# Designing an antibody Fv against a cupin barrel protein

A tryptophan, one of three on the strands of the site, offered a broad aromatic face to a binder. The target was a Cupin 2 conserved barrel domain-containing protein from a Paracoccaceae bacterium.

Target sequence: MGLFLLCPDVHYPLHQHNALEIYYASSGTLQLQHGRKKMPFMIKSGGYSITPSNQVHSLTTSNEPCLLCYMWVSGTGTLLGPNWWWEEHKDGSWKRICWERQEDSSWAITGSEKLTKKIIDGSGDS

Starting Fv: VH: QVQLQESGPGLVKPSETLSLTCAVSGHSKTGVHSWGWIRQPPGRGLEWIGSIFFNGRTYTNPSLKSRATISVDTSKNQFSLKLNSVTAADTAVYYCARGKGFIFIFDYWGQGTLVTVSS VL: DIQLTQSPSFLSASVGDRVTIICRASQGSPLNSAWYQQKPGKAPKLLIYAADNLESGVPSRFSGSGSGTEFTLTISSLQPEDFATYYCQQVLRNRVTFGQGTKVEIK

Predicted complex (target, then binder):
Amino acid sequence: MGLFLLCPDVHYPLHQHNALEIYYASSGTLQLQHGRKKMPFMIKSGGYSITPSNQVHSLTTSNEPCLLCYMWVSGTGTLLGPNWWWEEHKDGSWKRICWERQEDSSWAITGSEKLTKKIIDGSGDS
Amino acid sequence: QVQLQESGPGLVKPSETLSLTCAVSGHSKTGVHSWGWIRQPPGRGLEWIGSIFFNGRTYTNPSLKSRATISVDTSKNQFSLKLNSVTAADTAVYYCARGKGFIFIFDYWGQGTLVTVSS
Amino acid sequence: DIQLTQSPSFLSASVGDRVTIICRASQGSPLNSAWYQQKPGKAPKLLIYAADNLESGVPSRFSGSGSGTEFTLTISSLQPEDFATYYCQQVLRNRVTFGQGTKVEIK
């Protein structure tokens, strides 16, 4: 369980992880999108949303900051699998990049792969 | 498309402070990018000066840490470099650049600005 | 401290040749590396990131690979527009190091 203070006017790109994630907007407004082809939706102060395991999702704040409480749910209670970030390239193709937090709080790339139909279907994108 | 443009004085006297600003355009308001300063002395290679995240967290080349300050103004989509106590060795083309995601690999660069340190 | 050694410093080759540039790091991983092309009077341009990922708009004749602390840039069939200086880069613990550069000349 944790807290994020999200700056105004930011877009947090499509990403996914194994943990089921619960968002609660303590203050402010948060736009969520669960997949490239799904309509975005909003949670307002006092609202919540559930991001299923491996659901690719993005977040966008309004012109105000958003204080977001989050909870990760896992059957094992341990850190779950890779943190994937989806990238669109100028030729219209898509890849996902695995990013891992290092012990010194820096980030490193630990993997990269093209989006296959299996990945797209398993990520809640369709 | 993201565009970066450096600005600042092209001539700085020894012992003074070099001050540069990078203006960012093209709707780069994502929270997952870093912003960097890289320099290149004439005819020489590239040297990373430092990088900053939009939340103000900075990382600086250890060789320049005592002299370099990087800051960001998110309301103006700008980030800045100040380099104190300059010498002729600081003469270089200075580039600002955007980092890919959370790592300092630079996918968009400004055109560069030459700063000459001379009496 | 990260040391990054790039070889060769100069490379002279003919159009159509296969060209390979090597970068050796003292530590770290090829997944946290990049290759840049710089033409005279221009800013560097990202070619390859994370060992083998081709940046959008970069011709497919460019490729990257890496193993251990060594990573390479390959141009499968050198073209006249590939005359440039190439730089490798590594990131480790939020510190950036560039190689010394390789100037590629076309015979």

All structures and outcomes here were computed, not measured, and may be mistaken. Binder residues carry H: or L: for the heavy or light chain, each numbered sequentially; target residues, such as that tryptophan, W99, have no prefix. Each mutant was compared with the parent, the best design up to that point.

## H:F102L and L:Y49H

Following H:F102L in CDR-H3 and L:Y49H in the framework, predicted binding was reduced. Both mutations shrank an aromatic side chain, but neither the starting design nor the mutant could be placed reliably on the target, so contacts offered no explanation. The parent stayed.

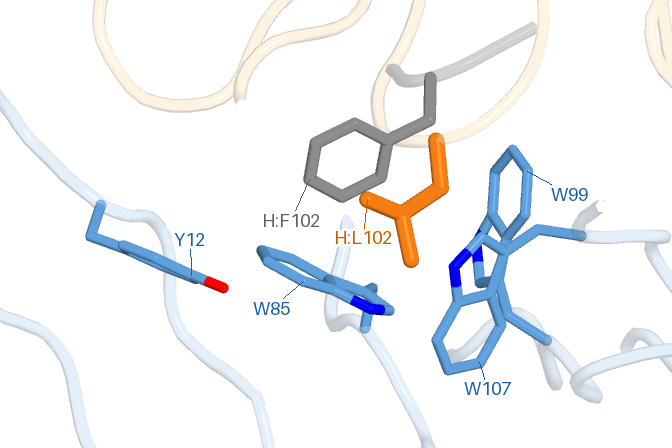
H:F102L near Y12, W85, W99 and W107, with the old side chain gray, the new one orange and target residues blue. In every panel, a dashed line is a polar contact in that particular model; the text follows the consensus of the predictions, so the two can differ.

## H:S28Y, H:T30S and H:V32I

In terms of predicted binding, H:S28Y, H:T30S and H:V32I were an improvement over the parent. With these CDR-H1 mutations, a credible pose emerged. H:Y28 lay against D9, H11 and T60, H:S30 grazed H11 and P13, and H:I32 nestled against Y12, P13 and W85. The larger side chains plausibly buried more surface, though none was tested alone. All three were carried forward.

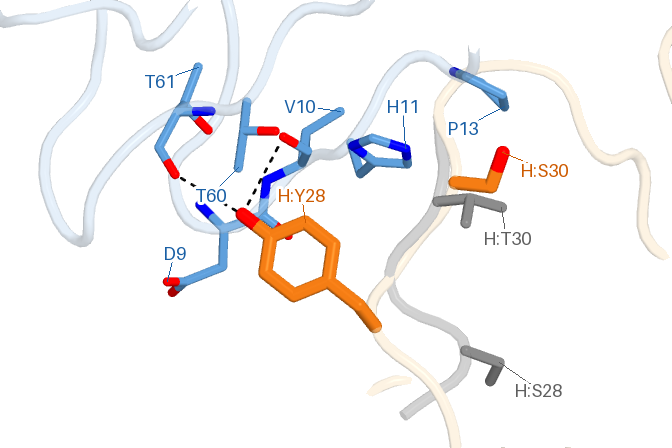
H:S28Y and H:T30S beside D9, H11, P13 and T60.

## H:G31S and L:S56N

Bottom line on H:G31S and L:S56N: predicted binding essentially unaffected. In CDR-L2, L:N56 kept serine's contact with K90 and added a hydrogen bond to its backbone. In CDR-H1, however, H:G31 and H:K29 lost their backbone hydrogen bonds with H11, and H:Y28 left T60. Gain and loss may have cancelled, and the parent was retained.

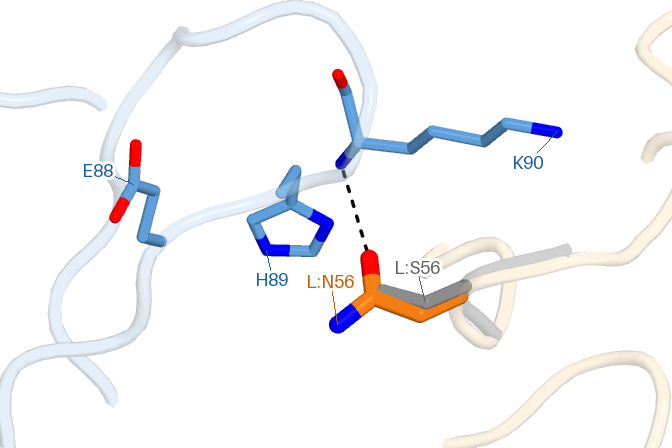
L:S56N near E88, H89 and K90, with the old binder laid onto the new pose.

## L:L31K and L:Y49F

Following L:L31K and L:Y49F, predicted binding was enhanced. In CDR-L1, leucine had rested on I109 and T110; lysine touched A108 and hydrogen-bonded to Q102. Position L:49 gave up its hydrogen bond to E87 and settled against I97, I109 and S112, a largely nonpolar patch suited to phenylalanine.

The pose shifted too. H:K100 formed a salt bridge with E87, H:K29 reached D9, and L:N32 bonded to the W107 backbone, while H:Y28 left D9 and T60 and L:N53 released K95. The gain could not be assigned to either mutation, and both entered the parent.

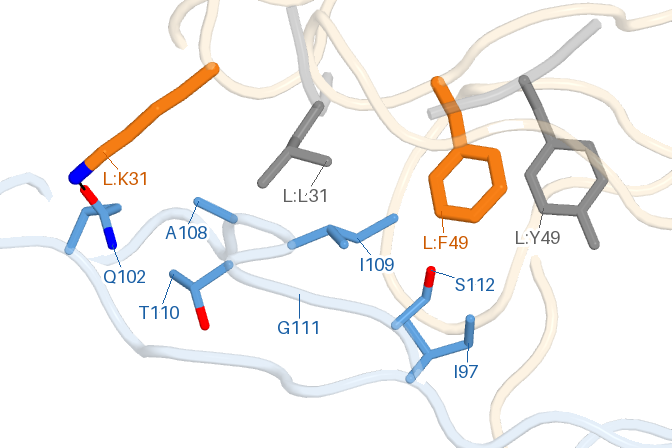
L:Y49F and L:L31K among I97, Q102, A108, I109 and S112.

## H:K29M and L:L54Q

In terms of predicted binding, H:K29M and L:L54Q were a long step backward. H:K29 had touched D9 and made a backbone hydrogen bond with H11, while the L:L54 backbone had bonded to K95. The mutant had no dependable pose. Either side chain could in principle have preserved its backbone bond, so removing a positive charge beside D9 was one plausible cause. Both were discarded.

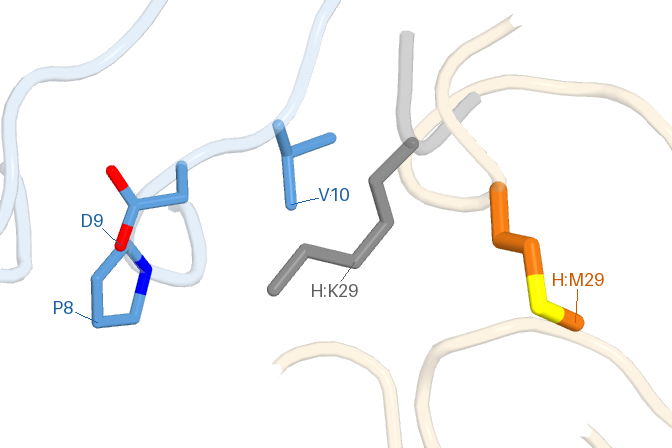
H:K29M near P8, D9 and V10, with the mutant laid onto the parent's pose.

## H:F102Y, H:Y108L and L:E55N

Bottom line on H:F102Y, H:Y108L and L:E55N: much poorer predicted binding. H:F102 had sat among W85, W99 and W107, H:Y108 of CDR-H3 had leaned on K90, and L:E55 of CDR-L2 had brushed H89. No clear pose survived. A hydroxyl may have been costly to bury among the tryptophans, but the other mutations could also have been responsible. None was kept.

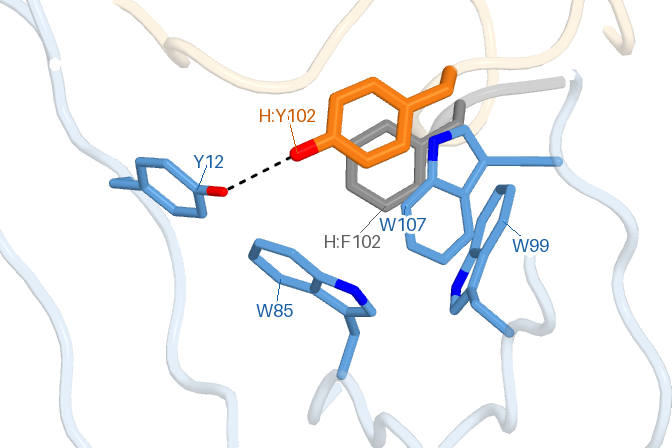
H:F102Y beside Y12, W85, W99 and W107.

## H:F102L, L:L54P and L:S56L

Following H:F102L, L:L54P and L:S56L, predicted binding was sharply reduced. The mutant could not be confidently placed and was dropped. Leucine offered the three tryptophans no aromatic ring, proline may have disturbed the backbone bond from L:54 to K95, and L:L56 lacked the hydroxyl with which serine could hydrogen-bond to H89.

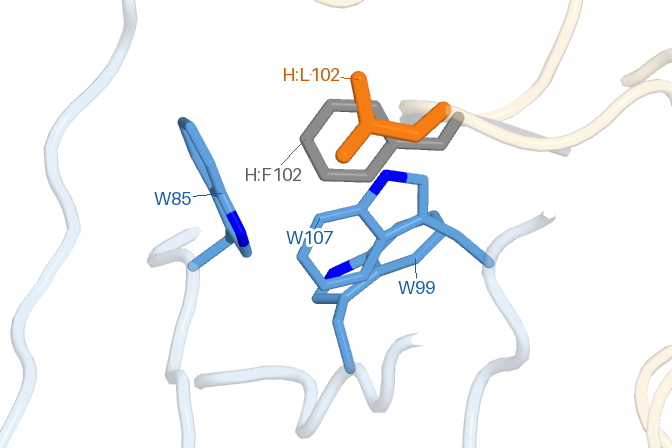
H:F102L beside W85, W99 and W107.

## H:K100E, H:D107H and L:E55L

In terms of predicted binding, H:K100E, H:D107H and L:E55L fell far behind the parent, which stayed. In CDR-H3, H:K100 had paired with E87, while H:D107 had sat near that same negative charge; L:E55 had only skimmed H89. The pose became uncertain. Turning a salt bridge into a repulsion probably outweighed any relief from removing the aspartate.

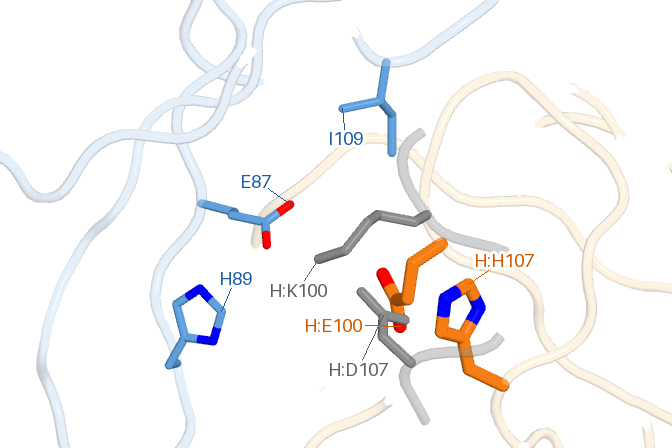
H:K100E and H:D107H near E87, H89 and I109.

## L:A50F and L:E55D

Bottom line on L:A50F and L:E55D: far weaker predicted binding, and neither was kept. The methyl group of L:A50 in CDR-L2 had lain against I109, where a phenyl ring may not have fitted. Aspartate preserved the charge at L:55, which had made only slight contact with H89. No reliable pose remained to confirm a clash.

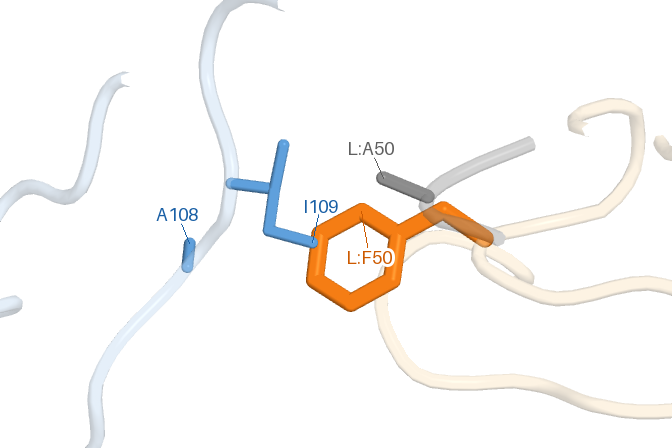
L:A50F beside A108 and I109.

## H:Y28W, H:S30R and L:A50G

Following H:Y28W, H:S30R and L:A50G, predicted binding dropped steeply. H:Y28 had rested on H11, and H:S30 had lightly touched V10, H11 and P13. Bulkier replacements may have crowded that edge, while glycine removed the methyl that met I109. The mutant lacked a convincing pose and was set aside.

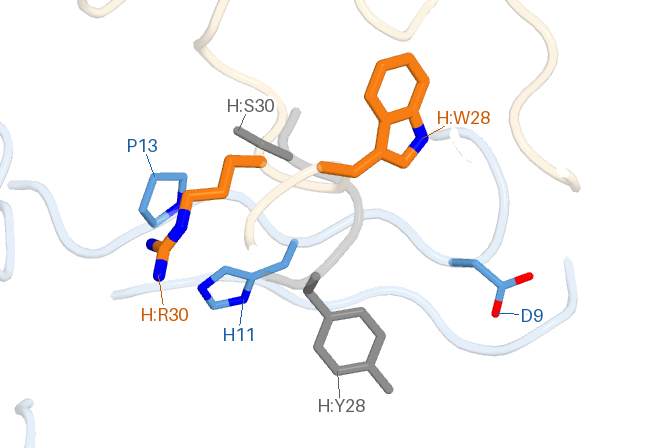
H:S30R and H:Y28W near D9, H11 and P13.

## H:Y28S, L:F49Y and L:A51L

In terms of predicted binding, H:Y28S, L:F49Y and L:A51L were a major setback. The two reversions removed the ring against H11 and restored a hydroxyl beside I97, I109 and S112; either might have unsettled the pose, which was no longer well defined. L:A51 in CDR-L2 had made no lasting target contact, leaving its role unexplained. The parent stayed.

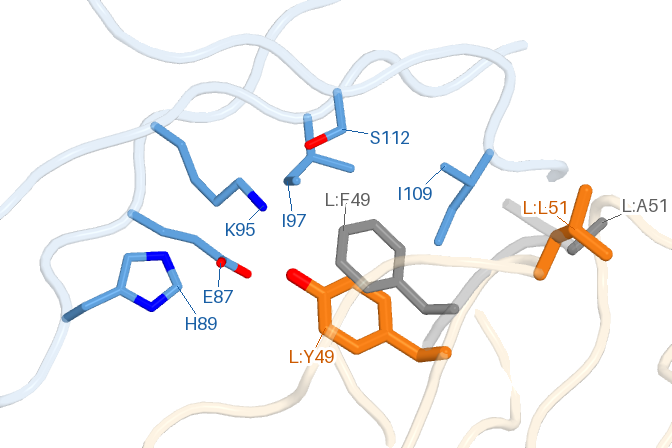
L:F49Y and L:A51L near E87, K95, I97, I109 and S112.

## H:K29R, H:S30L and L:F49Y

Bottom line on H:K29R, H:S30L and L:F49Y: much worse predicted binding, with no trustworthy pose. Arginine preserved the charge beside D9, so charge there was not enough to sustain this mutant. As in earlier losses, H:30 had grown beside V10, H11 and P13, and L:49 had regained its hydroxyl. Both repeats were suggestive but not isolated, and all three mutations were dropped.

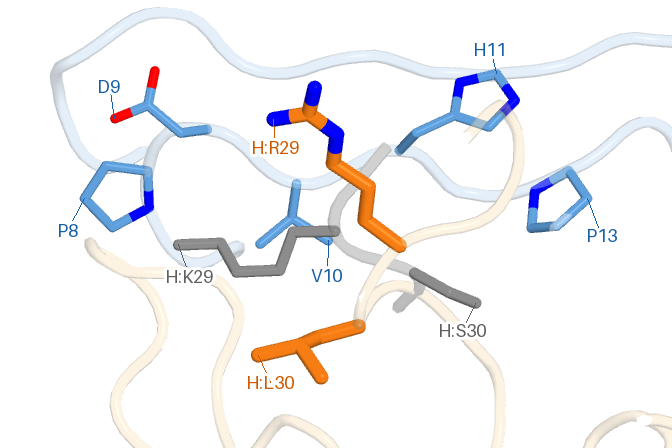
H:K29R and H:S30L near D9, V10, H11 and P13, with the mutant laid onto the parent's pose.

## H:Y28E and L:A50P

Following H:Y28E and L:A50P, predicted binding was greatly reduced. Glutamate replaced the ring on H11 with a negative charge near D9, and proline may have distorted CDR-L2 where alanine had met I109. The mutant found no secure placement, and the parent stayed.

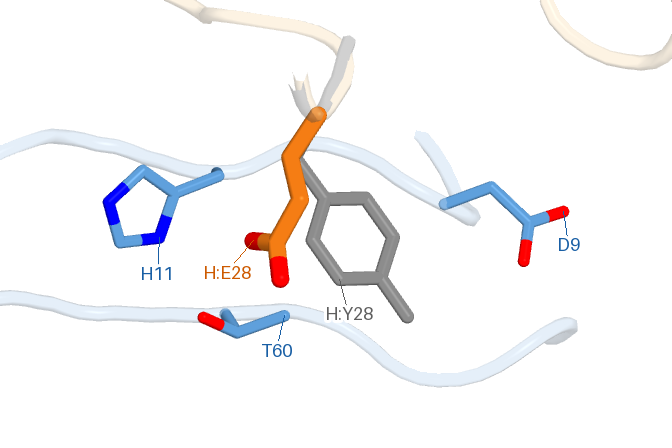
H:Y28E near D9, H11 and T60.

## H:K100F and H:I103F

In terms of predicted binding, H:K100F and H:I103F were a large step backward. H:K100F removed the salt-bridge partner of E87, and H:I103F put a rigid ring where isoleucine had fitted against W99. With no firm pose, the mutant was discarded. Extra aromatic surface in CDR-H3 apparently could not compensate for lost charge or altered shape.

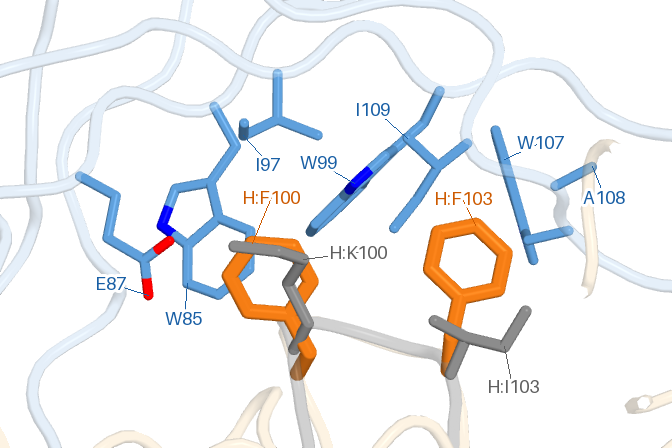
H:I103F and H:K100F near E87, I97, W99, W107 and I109.

## H:G31S, H:G101L and L:L54F

Bottom line on H:G31S, H:G101L and L:L54F: greatly improved predicted binding. In CDR-H3, H:G101 had scarcely reached W99, whereas leucine packed against P13, W85 and W99, plausibly filling a hydrophobic gap. L:F54 preserved the backbone bond to K95.

H:S31 only brushed V10, H11 and P13. As before, backbone bonds from H:31 and H:29 to H11 disappeared, and this time H:Y28 left H11 too. H:K29, however, gained a salt bridge with D9, contact with T60 and a hydrogen bond to the T61 backbone. Since H:G31S had earlier appeared in a neutral mutant, the leucine was an attractive but unproven explanation. All three were kept.

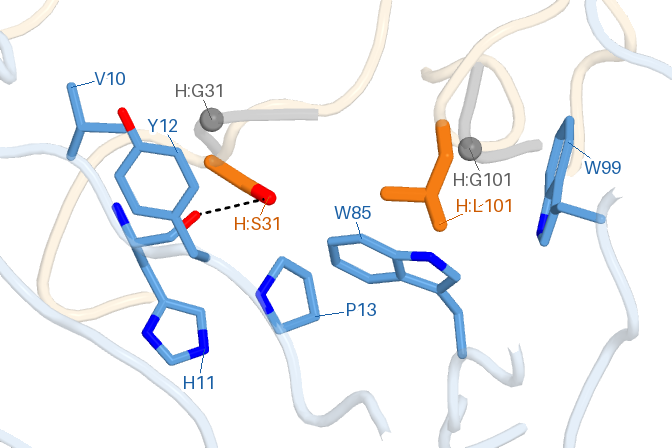
H:G31S and H:G101L among V10, H11, Y12, P13, W85 and W99.

## The resulting design

This last mutant was the best overall, predicted to bind far better than the start, with moderate confidence in its interface. It carried H:S28Y, H:T30S, H:G31S, H:V32I, H:G101L, L:L31K, L:Y49F and L:L54F.

Final Fv: VH: QVQLQESGPGLVKPSETLSLTCAVSGHYKSSIHSWGWIRQPPGRGLEWIGSIFFNGRTYTNPSLKSRATISVDTSKNQFSLKLNSVTAADTAVYYCARGKLFIFIFDYWGQGTLVTVSS VL: DIQLTQSPSFLSASVGDRVTIICRASQGSPKNSAWYQQKPGKAPKLLIFAADNFESGVPSRFSGSGSGTEFTLTISSLQPEDFATYYCQQVLRNRVTFGQGTKVEIK

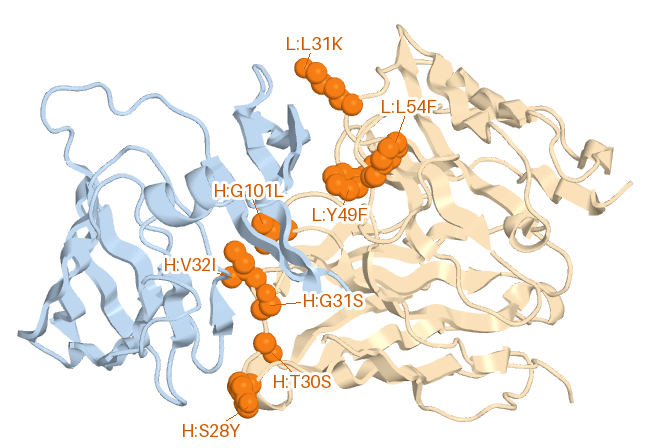
The final complex, with the target pale blue, the binder pale orange and side chains that differ from the start as orange spheres.

## What the predictions favored for this target

The predictions favored a hydrophobic center: H:L101, H:F102 and H:I103 over the tryptophans W85, W99 and W107, with H:I32 against Y12, P13 and W85. Alongside it, the I109 patch suited a hydroxyl-free ring at L:49 and a small alanine at L:50.

Around the rim, the models favored lysines at H:29 for D9, H:100 for E87 and L:31 for Q102, and a serine at L:56 for H89 and S93. Backbone hydrogen bonds tied H:S30 and H:I32 to H11, and L:F54 to K95.

Changes to avoid, judged only in combinations, included removing the positive charge at H:29 or H:100, replacing H:F102, enlarging H:S30, restoring tyrosine at L:49, changing L:A50 and putting proline in CDR-L2.